The binder covers a surface of neighbouring strands and their loops, where exposed tryptophan and isoleucine side chains lie among polar and charged ones. The target is a DUF1918 domain-containing protein from Arthrobacter, and the binder is an antibody Fv. All structures and binding effects here are computed, not measured.

Target: MSLLTATAITRIHDLGMLRRGDEIEAHRNREVHYSGYVEDTAPGLGIVWIRDVSDGRRAILHADEYAIWQISAD

Starting design: VH: QVQLQQSGPRLVRPSQTLSLTCAISGDSVSAKWDAWNWIRQSPSRGLEWLGYTYYEGSWNNDYAVSVKSRITVNPDTSRNQFTLQLNSVTPEDTALYYCARANEGYIIDYWGQGTLVTVSS VL: QSALTQPASVSGSPGQSITISCTGTSSDKRLFYFLSWYQQHPDKAPKVLLYYVSNRASGVSSRFSGSKSGNTASLTISGLQAEDQADYHCSSFISGGKYVFGGGTKLTVL

Binder residues are marked HC (heavy chain) or LC (light chain), and unmarked residues are the target's. Numbering is sequential along each chain.

Design 1 puts LC Phe93→Asp into the starting design, replacing a CDR-L3 ring that rests against target Arg30. It is predicted to be deleterious, and no reliable pose emerges. Although aspartate could pair with arginine, nonpolar contact may matter more here.

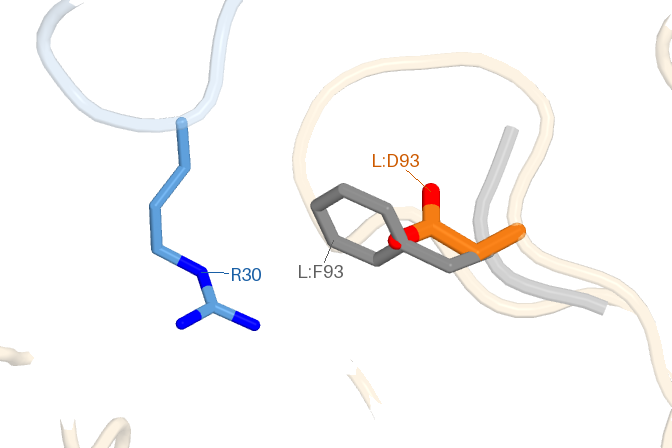
LC Phe93→Asp beside target Arg30, with the old side chain gray, the new one orange and the target blue. These views use one predicted model apiece and draw its polar contacts as dashes; the text follows the consensus of the predictions, so the two can differ.

Design 2 makes LC Arg30→Gly in CDR-L1, where the arginine forms a salt bridge with target Glu25. It underperforms the start in silico and cannot be placed with confidence. Losing the charge pair or loosening the loop could be responsible.

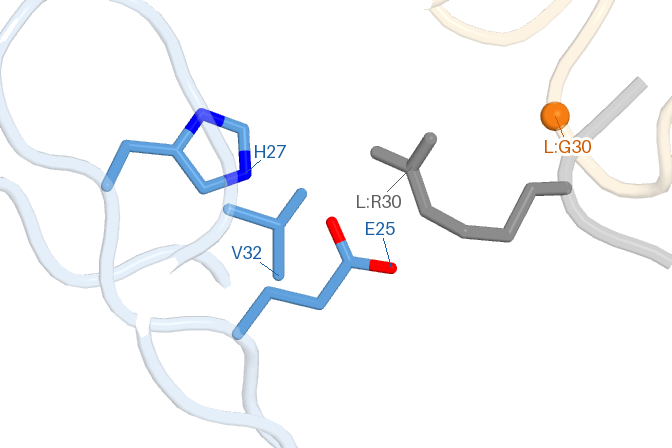
LC Arg30→Gly with target Glu25, His27 and Val32.

Design 3 combines HC Glu104→Asp/HC Tyr106→Gly/LC Tyr33→Arg. In CDR-H3, the glutamate grazes His13 and Trp69, while HC Tyr106 hydrogen-bonds to His27 and lies against it, Arg30 and Trp69. LC Tyr33 covers Ala8, Ile9 and Ile71. The set is predicted to be severely damaging, leaving no dependable pose. Removal of the central HC ring is a plausible cause, though not an isolated one.

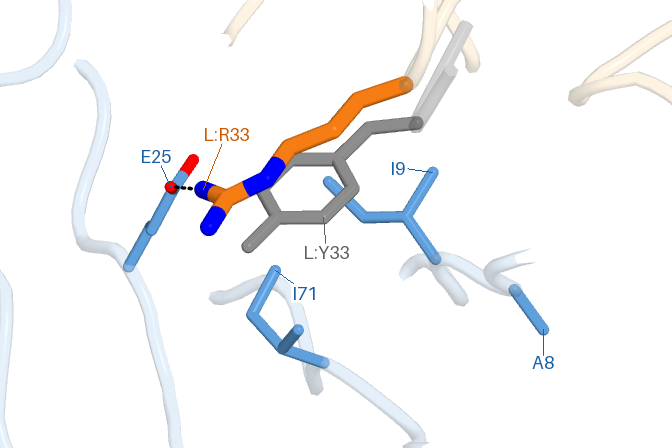
LC Tyr33→Arg with target Ala8, Ile9, Glu25 and Ile71.

Design 4 carries HC Tyr52→Pro/LC Phe32→Tyr/LC Tyr33→Arg. HC Tyr52, in CDR-H2, touches target Arg30; in CDR-L1, LC Phe32 has no lasting contact and LC Tyr33 covers the Ile9 patch. The combination is predicted to be beneficial and becomes the current lead. LC Arg33 still meets Ile9 and forms a salt bridge with Glu25, while the other two new residues lack stable partners. The pose shifts, bringing HC Lys32 to the Asp64 backbone, HC Trp33 to Tyr66 and HC Glu104 to Arg11, as CDR-L2 releases Thr7. The gain may come from this repositioning or from the salt bridge.

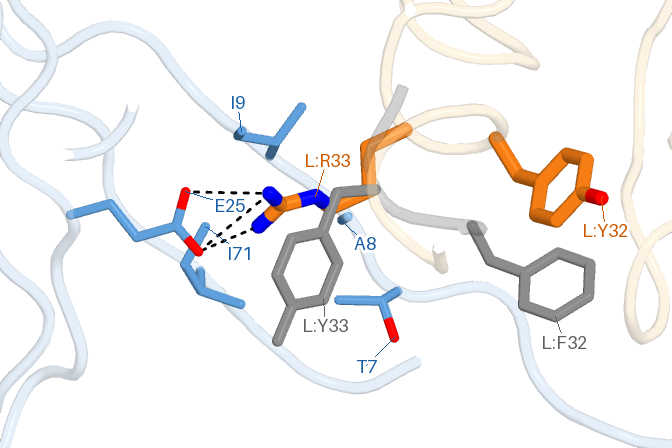
LC Tyr33→Arg/LC Phe32→Tyr with target Thr7, Ile9, Glu25 and Ile71.

Design 5 introduces HC Ala35→Thr/HC Gly105→Gln/HC Tyr106→His. The two small residues only brush target Arg30, whereas the tyrosine engages His27, Arg30 and Trp69. By the model, it is far less likely to bind than the current lead, and its pose is uncertain. Histidine may fill the tyrosine's place poorly, or the enlarged neighbours may crowd Arg30.

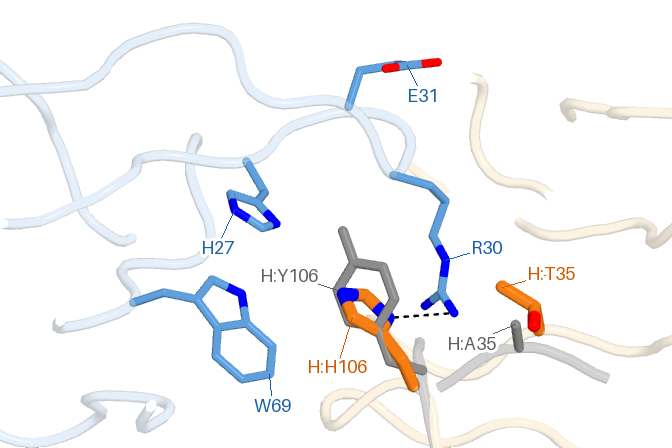
HC Tyr106→His/HC Ala35→Thr with target His27, Arg30 and Trp69.

Design 6 makes HC Trp33→Tyr/HC Glu56→Ser/LC Phe93→Asp. The CDR-H1 tryptophan lies on Tyr66 and Ala67, the CDR-H2 glutamate hydrogen-bonds to the Asn29 backbone, and the phenylalanine meets Arg30. It underperforms badly in silico, without a settled pose. The aspartate, already unfavorable alone, probably contributes.

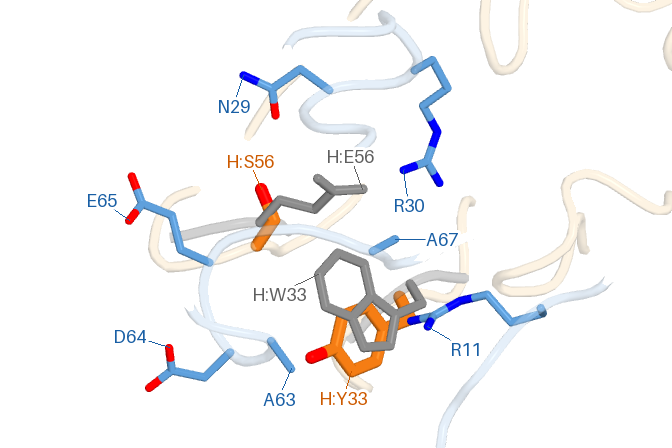
HC Trp33→Tyr/HC Glu56→Ser laid onto the earlier pose, with target Asn29, Arg30, Asp64 and Ala67.

Design 7 brings HC Trp33→Val/HC Tyr54→Arg/LC Phe34→Leu. These rings contact, respectively, Tyr66 and Ala67; Asn29 and Arg30; and Ile9, His27 and Trp69. The change is predicted to be strongly deleterious, and no trustworthy complex results. Lost aromatic surface and a positive charge near target Arg30 are both possible reasons.

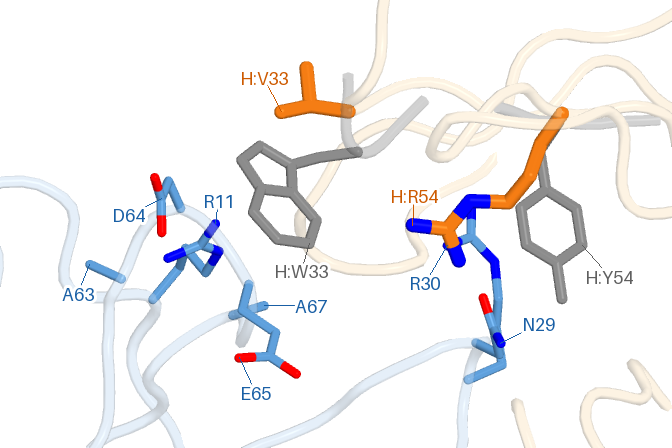
HC Trp33→Val/HC Tyr54→Arg laid onto the earlier pose, with target Asn29, Arg30, Asp64 and Ala67.

Design 8 joins HC Asn60→Lys/HC Gly105→Asn/LC Phe93→Asp. HC Asn60 hydrogen-bonds to Asn29, while the glycine skims target Arg30 and the phenylalanine leans on it. Binding is much less likely, by the model, and the pose is unresolved. The recurring aspartate obscures what the other two mutations do.

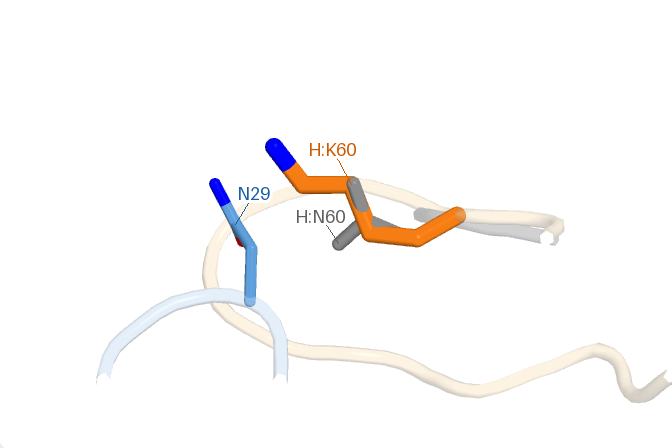
HC Asn60→Lys with target Asn29.

Design 9 groups HC Trp33→Tyr/HC Glu56→Ser/HC Asn60→Lys, changing the ring on Tyr66 and Ala67 and two hydrogen-bond partners of Asn29. It is predicted to be highly damaging, again with no reliable placement. Since LC Phe93 is intact, at least one of these HC residues appears to matter in its own right.

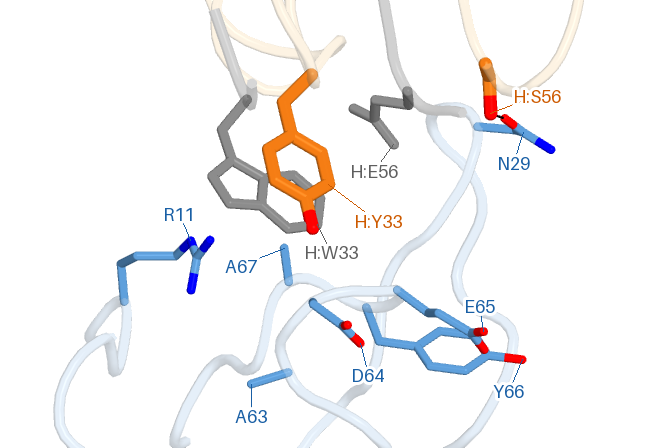
HC Trp33→Tyr/HC Glu56→Ser with target Asn29, Asp64, Tyr66 and Ala67.

Design 10 makes LC Arg33→Tyr/LC Tyr52→Ile/LC Phe93→Leu. The arginine touches Ile9 and pairs with Glu25, the CDR-L2 tyrosine rests on Trp69, and the phenylalanine contacts Arg30. It outperforms the current lead in silico and replaces it. The restored LC Tyr33 gives up the salt bridge but covers Ala8, Ile9 and Ile71, and LC Ile52 joins it on Ile9. LC Leu93 hardly reaches target Arg30, which now meets HC Asp62 and the HC Gly105 backbone. Fuller nonpolar coverage of Ile9 may explain the gain, though no single mutation can be credited.

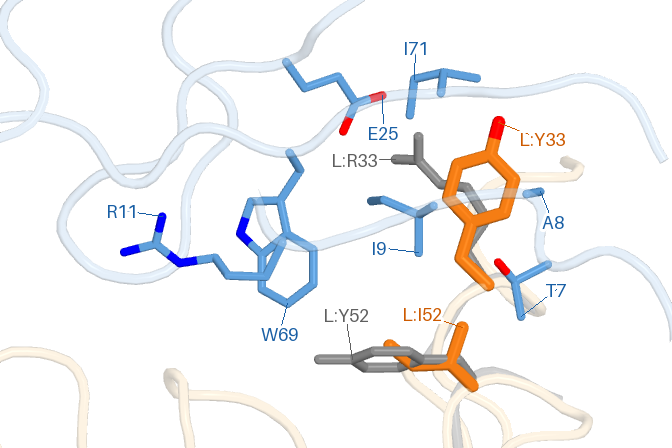
LC Arg33→Tyr/LC Tyr52→Ile with target Ile9, Glu25, Trp69 and Ile71.

Design 11 has HC Gly105→Val alone, at a CDR-H3 residue whose backbone hydrogen-bonds to target Arg30. The mutation is predicted to be advantageous and is carried forward. The valine sits against Arg11 and Trp69, and the pose shifts. Target Arg30 leaves HC Tyr54 and HC Asp62 for backbone hydrogen bonds with HC Trp33 and HC Ala102, while HC Tyr106 gains a hydrogen bond to Trp69. A compact nonpolar side chain probably covers surface that glycine leaves open.

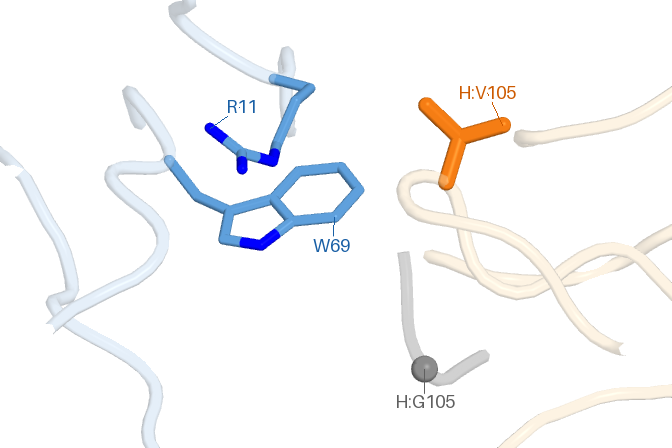
HC Gly105→Val with target Arg11 and Trp69, the old binder laid onto the new pose.

Design 12 alters CDR-L1 with LC Ser26→Gly/LC Arg30→Leu/LC Phe34→Leu. The serine has no persistent contact, the arginine now hydrogen-bonds to the backbone of target Arg30, and the phenylalanine spans Ile9, His27 and Trp69. It falls far below the current lead in silico. LC Leu30 touches Val32, LC Leu34 retains only Trp69, and neighbouring tyrosines lose contacts with Thr5, Thr7 and Ala8. The loop seems less well seated as a whole.

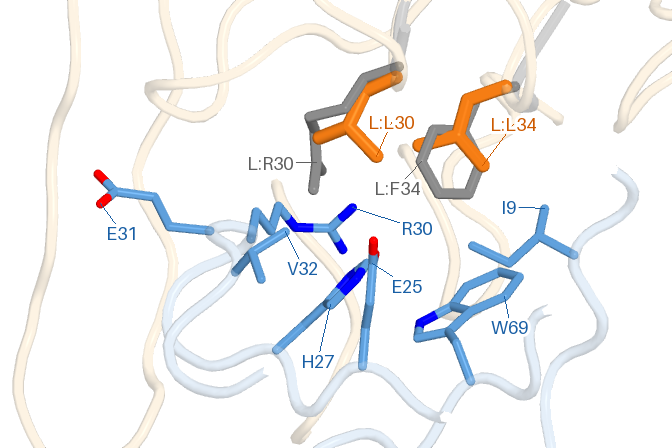
LC Phe34→Leu/LC Arg30→Leu with target Ile9, His27, Arg30, Val32 and Trp69.

Design 13 makes LC Ser95→Asn, at a CDR-L3 residue in marginal contact with Glu31. It is predicted to be strongly deleterious. The asparagine finds no steady partner, and LC Tyr32 and LC Tyr33 again lose contacts with Thr5, Thr7 and Ala8. Local contacts do not explain so large an effect, which may be indirect.

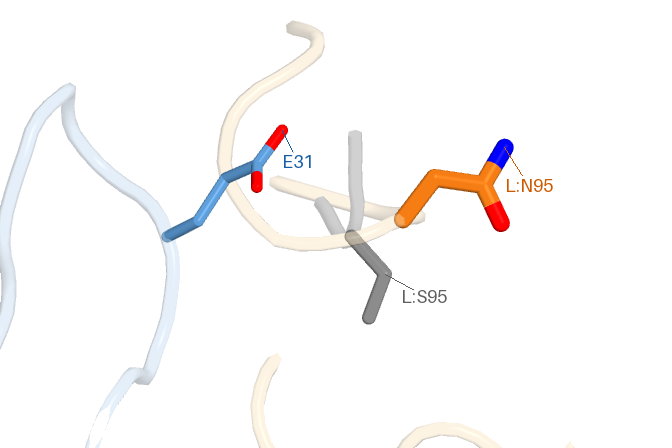
LC Ser95→Asn with target Glu31.

Design 14 carries HC Lys32→Leu/HC Val105→Gln/HC Tyr106→Phe. The lysine hydrogen-bonds to the Asp64 backbone, the valine covers Arg11 and Trp69, and the tyrosine hydrogen-bonds to His27 and Trp69. By the model, this design is far less likely to bind. Leucine and glutamine only graze those partners, while phenylalanine stays against Arg30 and Trp69 without either hydrogen bond. A new salt bridge from HC Glu104 to Arg11 apparently cannot offset the losses.

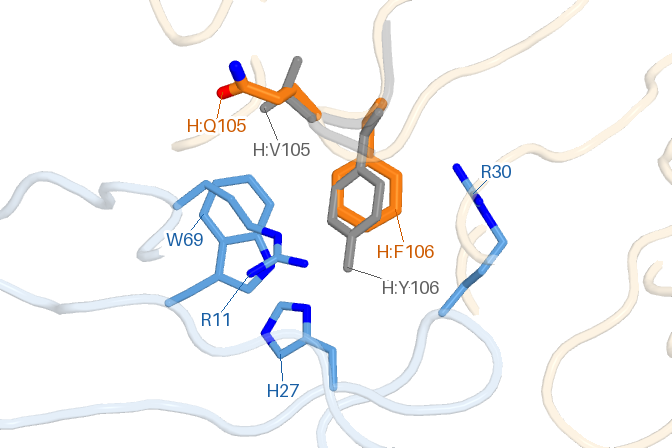
HC Tyr106→Phe/HC Val105→Gln with target Arg11, His27, Arg30 and Trp69.

Design 15 makes HC Val105→Asp, changing only the side chain on Arg11 and Trp69. The mutation is predicted to be damaging. Aspartate makes just glancing contact with Arg11, His13 and Trp69, and LC contacts with Thr5 disappear, although HC Glu104 pairs with Arg11. Despite the nearby positive charge, this position seems to prefer nonpolar packing.

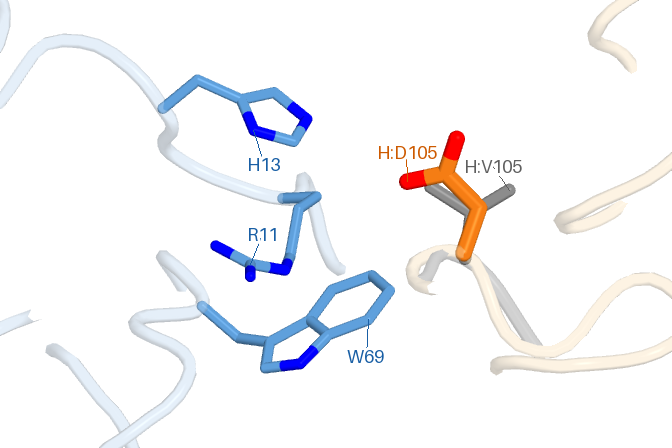
HC Val105→Asp with target Arg11, His13 and Trp69.

Design 16 combines HC Ala102→Thr/LC Ile52→Tyr/LC Gly97→Asn. The alanine and glycine backbones hydrogen-bond to Arg30 and Glu31, respectively, and the isoleucine touches Ile9 and Trp69. It underperforms by a wide margin in silico. Threonine and asparagine preserve those bonds and add contacts with Arg30, but LC Tyr52 misses Ile9 and HC Val105 comes off Trp69. The additions may be worth less than the lost packing.

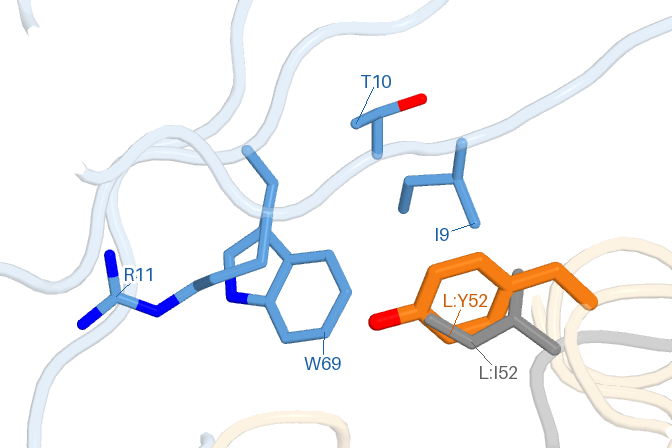
LC Ile52→Tyr with target Ile9, Thr10, Arg11 and Trp69.

Design 17 introduces LC Ser95→Pro at the serine that skims Glu31. Binding becomes less likely, by the model. Proline makes no lasting contact, LC Arg30 trades the backbone of target Arg30 for Glu25, and CDR-L1 loses contacts with Thr5 and Thr7. Both substitutions here thus disturb another loop, suggesting that the serine helps position the LC.

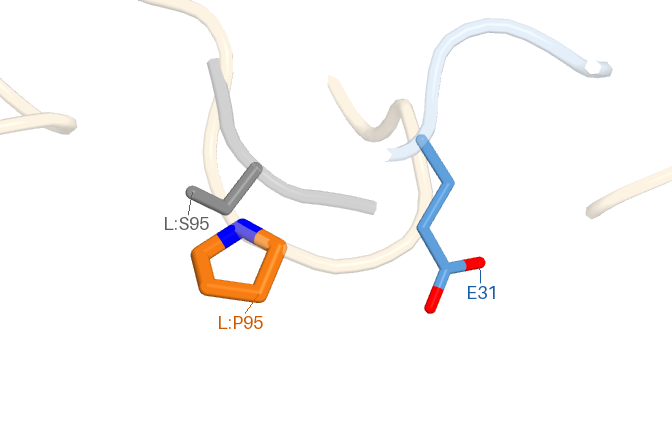
LC Ser95→Pro with target Glu31.

Design 18 makes HC Asn60→Leu/LC Tyr33→Ile/LC Gly97→Asn. The old residues hydrogen-bond to Asn29, Thr7 and Glu31, respectively, and the tyrosine also covers Ala8, Ile9 and Ile71. The result is predicted to be severely damaging. Leucine touches Asn29 without a hydrogen bond, isoleucine keeps only Ile9, and LC Asn97 turns to Arg30. LC Tyr32 and LC Lys68 also leave Thr5, so a looser hold on the target's N-terminal segment likely contributes.

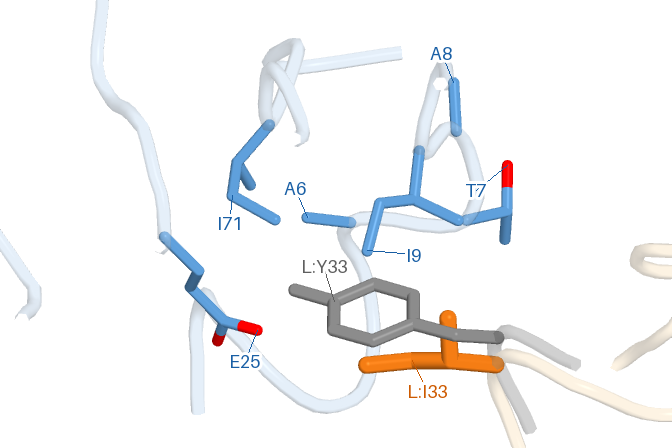
LC Tyr33→Ile with target Thr7, Ala8, Ile9 and Ile71.

Design 11 is the best overall, differing from the start by HC Tyr52→Pro/HC Gly105→Val/LC Phe32→Tyr/LC Tyr52→Ile/LC Phe93→Leu. It far outperforms the start in silico, with moderate confidence in its predicted interface.

Final design: VH: QVQLQQSGPRLVRPSQTLSLTCAISGDSVSAKWDAWNWIRQSPSRGLEWLGPTYYEGSWNNDYAVSVKSRITVNPDTSRNQFTLQLNSVTPEDTALYYCARANEVYIIDYWGQGTLVTVSS VL: QSALTQPASVSGSPGQSITISCTGTSSDKRLYYFLSWYQQHPDKAPKVLLYIVSNRASGVSSRFSGSKSGNTASLTISGLQAEDQADYHCSSLISGGKYVFGGGTKLTVL

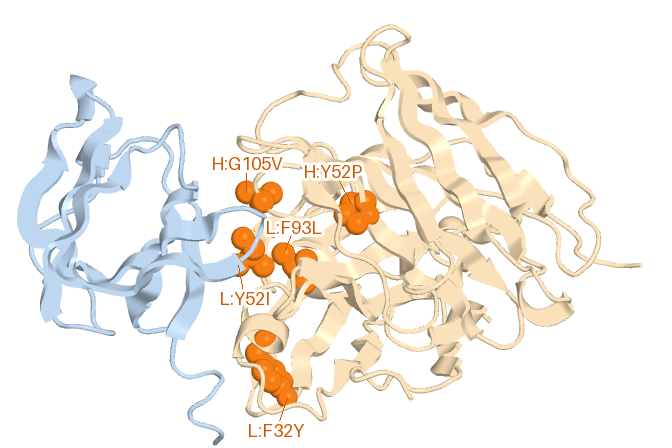
The final complex, with the target pale blue, the binder pale orange and side chains that differ from the start as orange spheres.

The predictions favor a binder that covers Ile9 and Trp69 with nonpolar side chains: rings at LC Tyr33, LC Phe34 and HC Tyr106, and branched aliphatics at HC Val105 and LC Ile52. Both tyrosines also supply hydrogen bonds. Of these five, only the valine is supported by single mutations. Around this core, the favored arrangement meets target Arg30 and Glu31 with backbone hydrogen bonds, Asn29 with HC Tyr54, HC Glu56 and HC Asn60, and the stretch from Asp64 to Ala67 with HC Lys32 and HC Trp33. It also keeps LC Arg30 and LC Ser95. The predictions argue against shrinking the core rings, pulling CDR-L1 away from Thr5 through Ala8, or replacing HC Val105 or LC Phe93 with aspartate merely because a target arginine is close.